Engineer: The target is a YpoC-like domain-containing protein from Bacillus.

Target sequence: MNLSKPWLEEDKYIPQLLQEWKSLEIEIKTLFANRQNDAVLLPMKQGIDLLIRFVFWSNKLPVVKLEEADIDGLLIKPVNFMERIQFLMLRPNLYPSFRQLTELFSEQEKQYSKYLAIEETKRKK

Starting minibinder: NLEIYKEKQEEFEQEFRELEEIIKKLEKSGDPDSKKILKKVRRFYRLMKRLYEKDQEEFKELIKSQ

Structure prediction before any mutation:
């Protein structure tokens, strides 16, 4: 059985990743609404991992350590990705970190959708 | 509700104070490396301000709809 290389089949696996994020987002919103701020730590770390996967897989790359990656060379990424993700990793249980994570997912989704539309236009030619 | 909203705003405001202190230190340094870092920190600060403003707008809309 071949080992999964989801970054080579990203159009199959990114929708599953986004469904998982939607579930985590709801969970984290509920925890903050109930003042369970300490309980957000684990799901926030899971959400950060999903975002990193989303960015790398969008570029058809396997996940590597951020300090080892050419982040500036990635075509499909949010603005200021390194600074924003480092903020999240430093204080993942703060509400501003959650707000930033939701914004980063939204931005990446827009960037990835734009890429797909461009590739579809090329295919039809 | 209002109490939770104020707690969220205070967390943002604490982050702004910390970023403002970093910006002040970088502005005093004046060397070329500090200038490059300063640009990135200022951009991040503006992004955080926009998130703060979006939360305020969302809260105003929530109150308006009730």
């Amino acid at each position: 059985m071949n080992l999964s290389k989801p970054w080579l089949e990203e159009d199959k696996y990114i929708p599953q990743l986004l469904q998982e994020w939607k579930s985590l987002e709801i969970e984290i919103k509920t925890l903050f609404a109930n003042r369970q701020n300490d309980a957000v730590l684990l799901p926030m770390k899971q959400g950060i991992d999903l975002l990193i996967r989303f960015v790398f897989w969008s570029n058809k790359l396997p996940v590597v350590k951020l300090e080892e990656a050419d982040i500036d060379g990635l075509l499909i990424k949010p603005v200021n990705f390194m600074e924003r993700i480092q903020f999240l990793m430093l204080r993942p249980n703060l509400y501003p970190s959650f707000r930033q994570l939701t914004e980063l997912f939204s931005e990446q989704e827009k960037q990835y959708s734009k890429y797909l539309a461009i590739e579809e236009t090329k295919r039809k030619k | 509700n209002l109490e939770i909203y104020k707690e969220k705003q205070e967390e943002f405001e604490q982050e702004f104070r910390e970023l403002e202190e970093i910006i002040k230190k970088l502005e005093k340094s004046g060397d070329p490396d500090s200038k490059k870092i300063l640009k990135k920190v200022r951009r991040f600060y503006r992004l955080m301000k926009r998130l703060y403003e979006k939360d305020q707008e969302e809260f105003k809309e929530l109150i308006k709809s009730q």

Analyst: All structures and binding outcomes here are predictions, with no experimental measurements behind them.

Engineer: The first variant is K8→Q. In the binder's first helix, K8 rests against target Y95.

Analyst: It ranks better and becomes the template. Q8 still lies against Y95, while binder R43 loses a hydrogen bond to target N80. These contacts don't explain the gain.

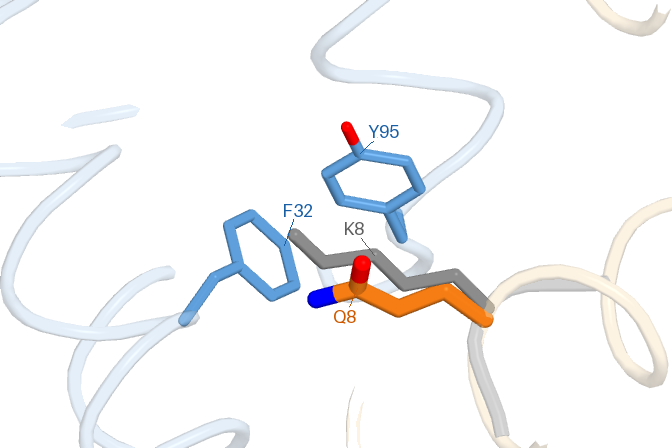
K8→Q beside target F32 and Y95, with the old side chain gray, the new one orange and target residues blue. Each close-up shows one of several predicted models, with close polar atoms joined by dashes; the text counts only contacts that most of the models share.

Engineer: What about E3→R? E3 forms a salt bridge with target R35.

Analyst: Predicted binding is far weaker, with no reliable pose. Putting a positive charge beside R35 probably turns attraction into repulsion.

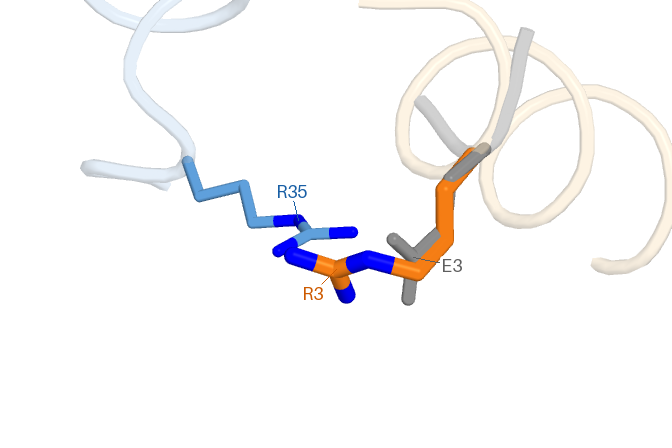
E3→R near target R35, overlaid on the template's pose.

Engineer: Take E3→V + L47→F + K54→R. E3 pairs with R35, while in the second helix L47 touches target R84 and K54 pairs with target E103.

Analyst: This ranks far worse, and its placement is uncertain. Valine cannot pair with R35, though either other change could also contribute.

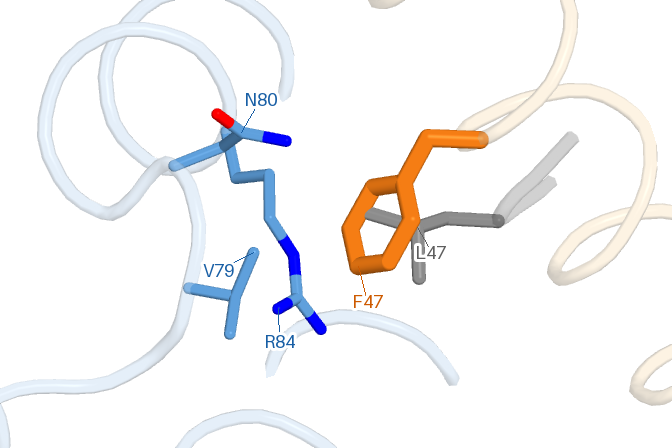
L47→F with target V79, N80 and R84.

Engineer: And E3→N + K40→R + E58→Q? Besides E3's bridge, this involves K40, which contacts target N80 and E83, and E58, which pairs with target R99.

Analyst: The combination is predicted to impair binding severely, leaving no trustworthy pose. Two acids that faced arginines become neutral, a plausible but unisolated cause.

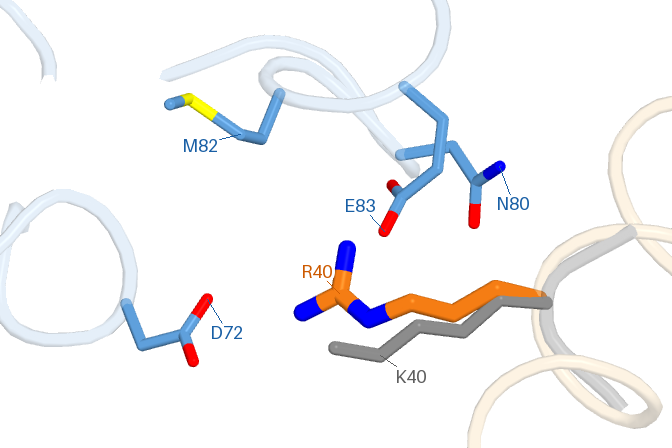
K40→R near target N80 and E83, overlaid on the template's pose.

Engineer: Next is Q8→E + K40→E + M48→E. Q8 touches target Y95, K40 pairs with E83, and M48 lies against target F87.

Analyst: It ranks far worse, with no dependable binding arrangement. E40 might repel E83, and E48 would put charge beside an aromatic ring.

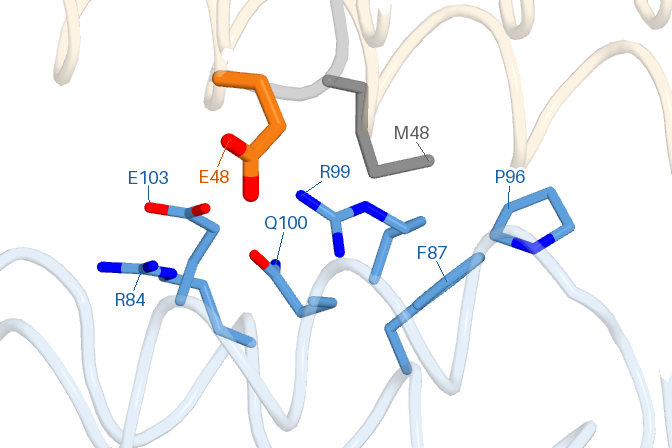
M48→E amid target R84, F87, P96 and Q100.

Engineer: How does I4→V fare? I4 leans on target R35.

Analyst: Predicted binding is much weaker, and the pose is unresolved. Valine is only one carbon smaller, and the contacts offer no clear explanation.

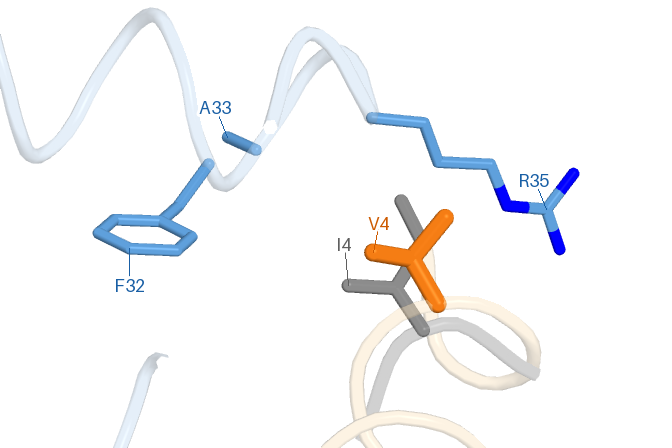
I4→V near target A33 and R35, overlaid on the template's pose.

Engineer: Consider E7→D + E11→Q + D55→E. E7 pairs with target R35, E11 hydrogen-bonds to the target's Y95 backbone and touches P96, and D55 contacts Y95 and R99.

Analyst: That ranks worse. Q11 and E55 preserve those contacts, but D7 hardly reaches R35, and binder K40 loses its hydrogen bond to N80. Either loss may matter.

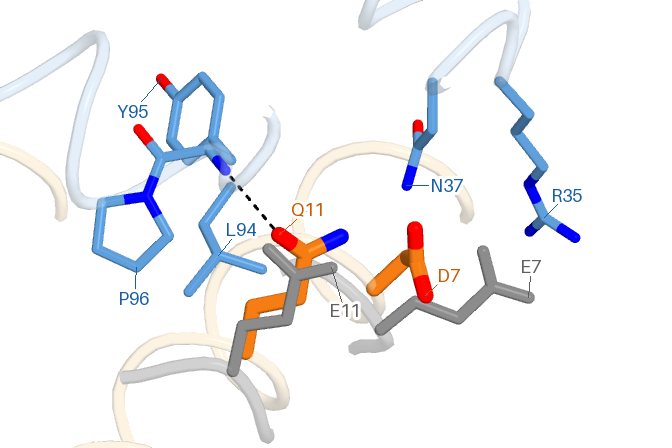
E11→Q and E7→D with target R35, Y95 and P96.

Engineer: What of I4→V + V41→H + I63→L? I4 touches R35, while V41 and I63 have no consistent target contact.

Analyst: Predicted binding is stronger, making this the template. V4 touches R35, and neither H41 nor L63 steadily engages the target. Since I4→V alone ranks far worse, its companions apparently compensate, though the contacts don't show how.

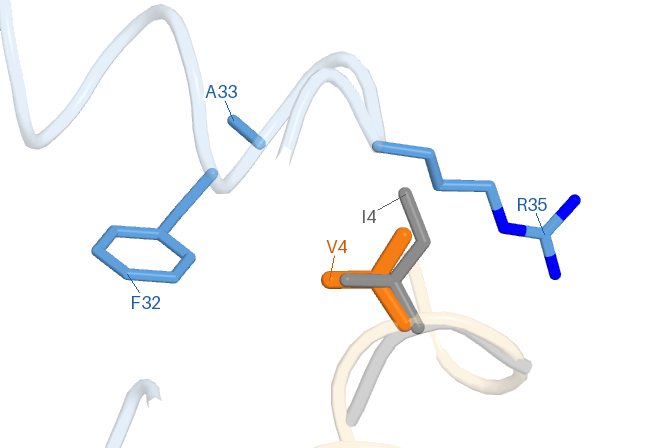
I4→V beside target F32, A33 and R35.

Engineer: Now E18→Y + F44→W. E18 pairs with target R91, and F44 sits against target E83, R84 and F87.

Analyst: The pair ranks better and is carried forward. Y18 lies against R91, and W44 spans R84, F87 and target Q100. Binder K40 and H41 now touch F87, although K40 loses its salt bridge, and V4 moves from R35 to target A33. Broader aromatic packing may outweigh the lost charge pairs.

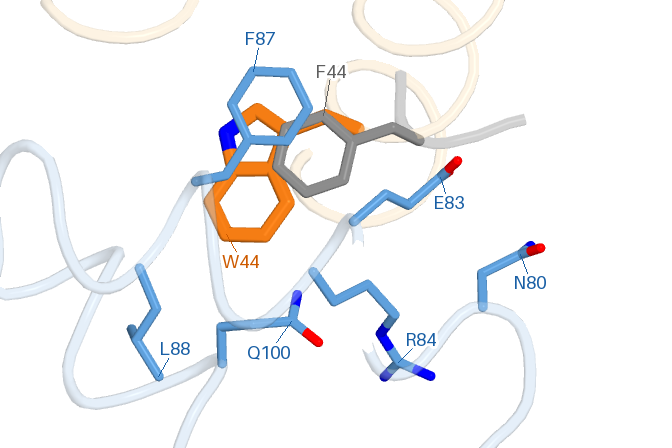
F44→W among target R84, F87, L88 and Q100.

Engineer: What happens with E7→R + E11→M + L47→M? E7 pairs with R35, E11 contacts Y95's backbone and P96, and L47 touches R84.

Analyst: Predicted binding is weaker. M47 still touches R84, but R7 brings like charge near R35, and M11 meets Y95 without the hydrogen bond. Both are plausible costs.

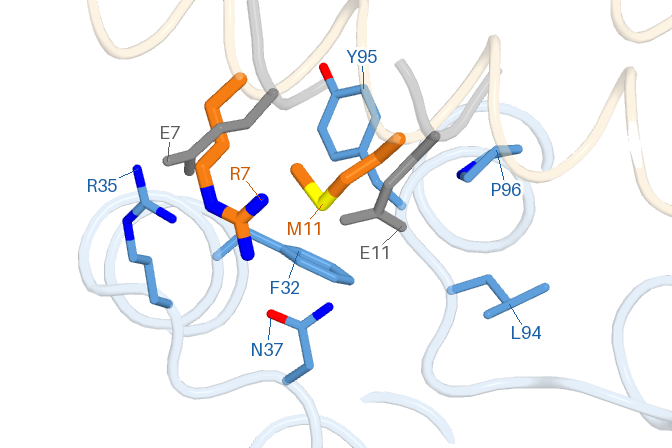
E11→M and E7→R with target R35, Y95 and P96.

Engineer: Then Q8→L + M48→Y + E58→Q? Q8 rests on Y95, M48 now touches P96, and E58 pairs with R99.

Analyst: This ranks far worse. L8 adds contact with target F32 and Y48 with F87, but Q58 lets go of R99. The extra packing may not repay that salt bridge, or the bulky tyrosine may fit poorly.

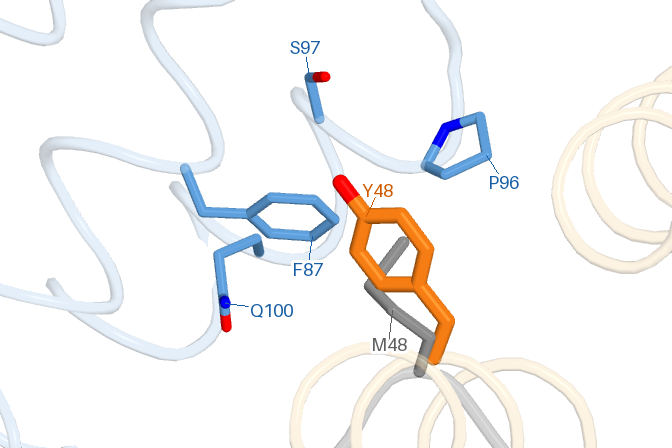
M48→Y with target F87, P96 and Q100.

Engineer: Take F16→L + M48→N + D55→L. F16 has no lasting target contact, M48 touches P96, and D55 pairs with R99.

Analyst: These changes are predicted to improve binding and enter the template. L16 stays off the interface, N48 grazes P96 and Q100, and L55 grazes Y95 and R99. Binder E15 gains contact with P96. With so little new contact, the reason is unclear.

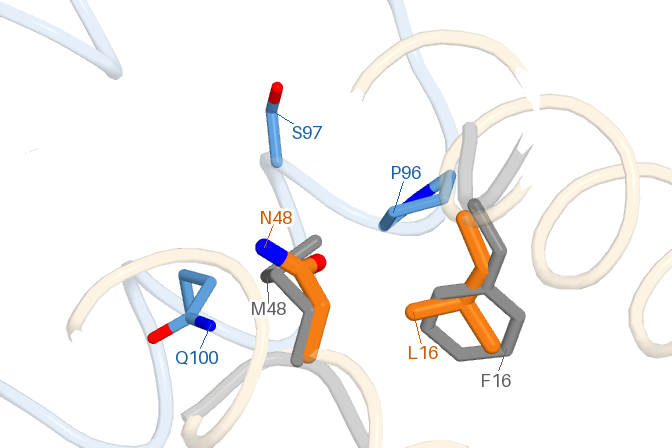
M48→N and F16→L with target P96, S97 and Q100.

Engineer: How about L55→F, where the leucine only brushes Y95 and R99?

Analyst: Predicted binding is essentially unchanged, so L55 stays. F55 settles against Y95, but binder Q8 loses a hydrogen bond to that tyrosine, perhaps cancelling the benefit.

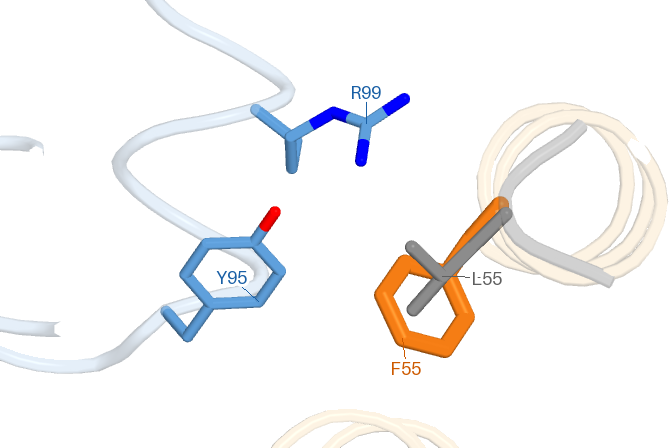
L55→F beside target Y95 and R99.

Engineer: And E7→D alone? E7 lies against R35 and forms a salt bridge with it.

Analyst: It ranks about the same, and the template keeps E7. D7 retains the bridge, and binder E11 gains a hydrogen bond to target N37. In this template, either acid seems adequate.

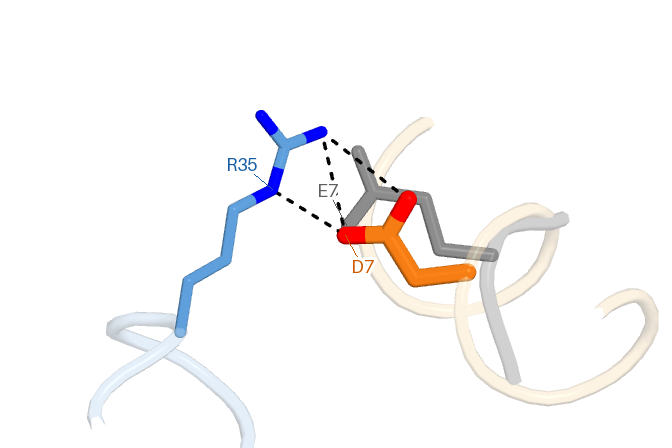
E7→D beside target R35.

Engineer: Next, E11→I + Y18→L + L47→E. E11 bonds to Y95's backbone, Y18 lies on R91, and L47 touches R84.

Analyst: Predicted binding is far weaker. L18 touches F87 and R91, and E47 pairs with R99, but I11 only skims target N37 and L94. Losing the backbone hydrogen bond may contribute, as may binder W44 losing contact with target L88.

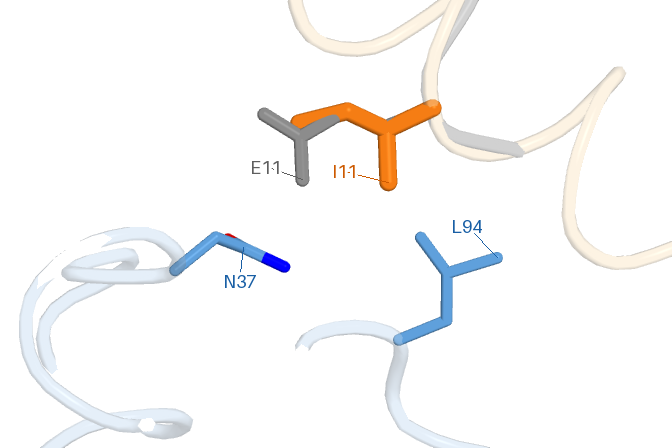
E11→I near target N37 and L94, with the old binder overlaid on the new pose.

Engineer: What about F12→W + H41→M + W44→S? F12 contacts Y95, P96 and R99, H41 touches F87, and W44 covers R84, F87, L88 and Q100.

Analyst: It ranks far worse. The binder shifts: W12 meets target F87, P96 and S97, M41 disengages, and S44 contacts E83 instead. Binder Q8 and E11 lose their hydrogen bonds to Y95. Removing the large ring at 44 and enlarging the one at 12 probably disrupts the fit.

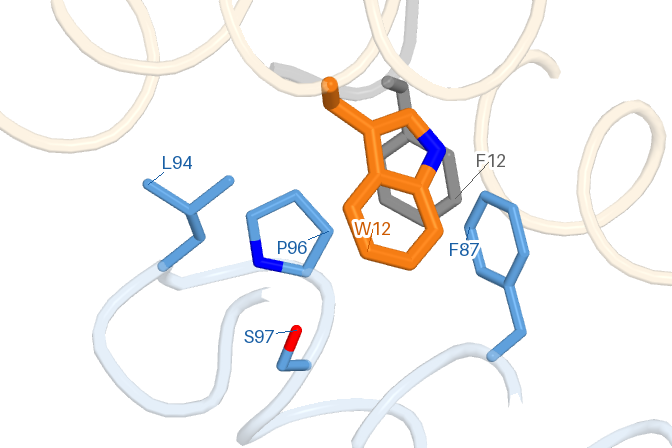
F12→W near target F87, P96 and S97, with the old binder overlaid on the new pose.

Engineer: Which design comes out best overall?

Analyst: The one carrying K8→Q + I4→V + V41→H + I63→L + E18→Y + F44→W + F16→L + M48→N + D55→L. It ranks far better than the start, with a confidently predicted interface.

Final sequence: NLEVYKEQQEEFEQELRYLEEIIKKLEKSGDPDSKKILKKHRRWYRLNKRLYEKLQEEFKELLKSQ

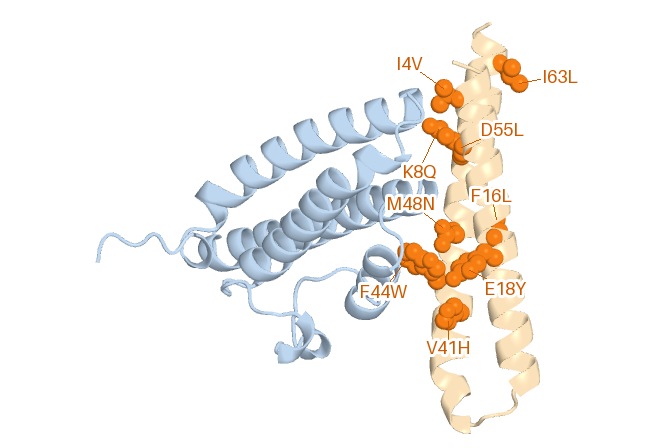
The final complex, with the target pale blue, the binder pale orange and changed side chains as orange spheres.

Engineer: What does this target want from a binder?

Analyst: The predictions favor aromatic and hydrophobic packing flanked by complementary charges. Binder W44 covers target R84, F87, L88 and Q100, while F12 sits against Y95, P96 and R99. L47 and L51 extend that packing, and Y18 rests on R91.

Acids at binder positions 3 and 7 suit target R35, with the clearest evidence for E3. In the final model, binder E15 pairs with target R91, E58 with R99, R43 with E83, and K54 with E103. Binder Q8 and E11 supply hydrogen bonds to Y95, whereas position 55 accepts leucine or phenylalanine.

The predictions disfavor positive charge facing R35. Nonpolar residues at 11, neutralizing E58 and a small residue at 44 also look unfavorable, though each appears only in combinations. Added contacts alone don't ensure a better rank, and a change like I4→V can depend on its companions.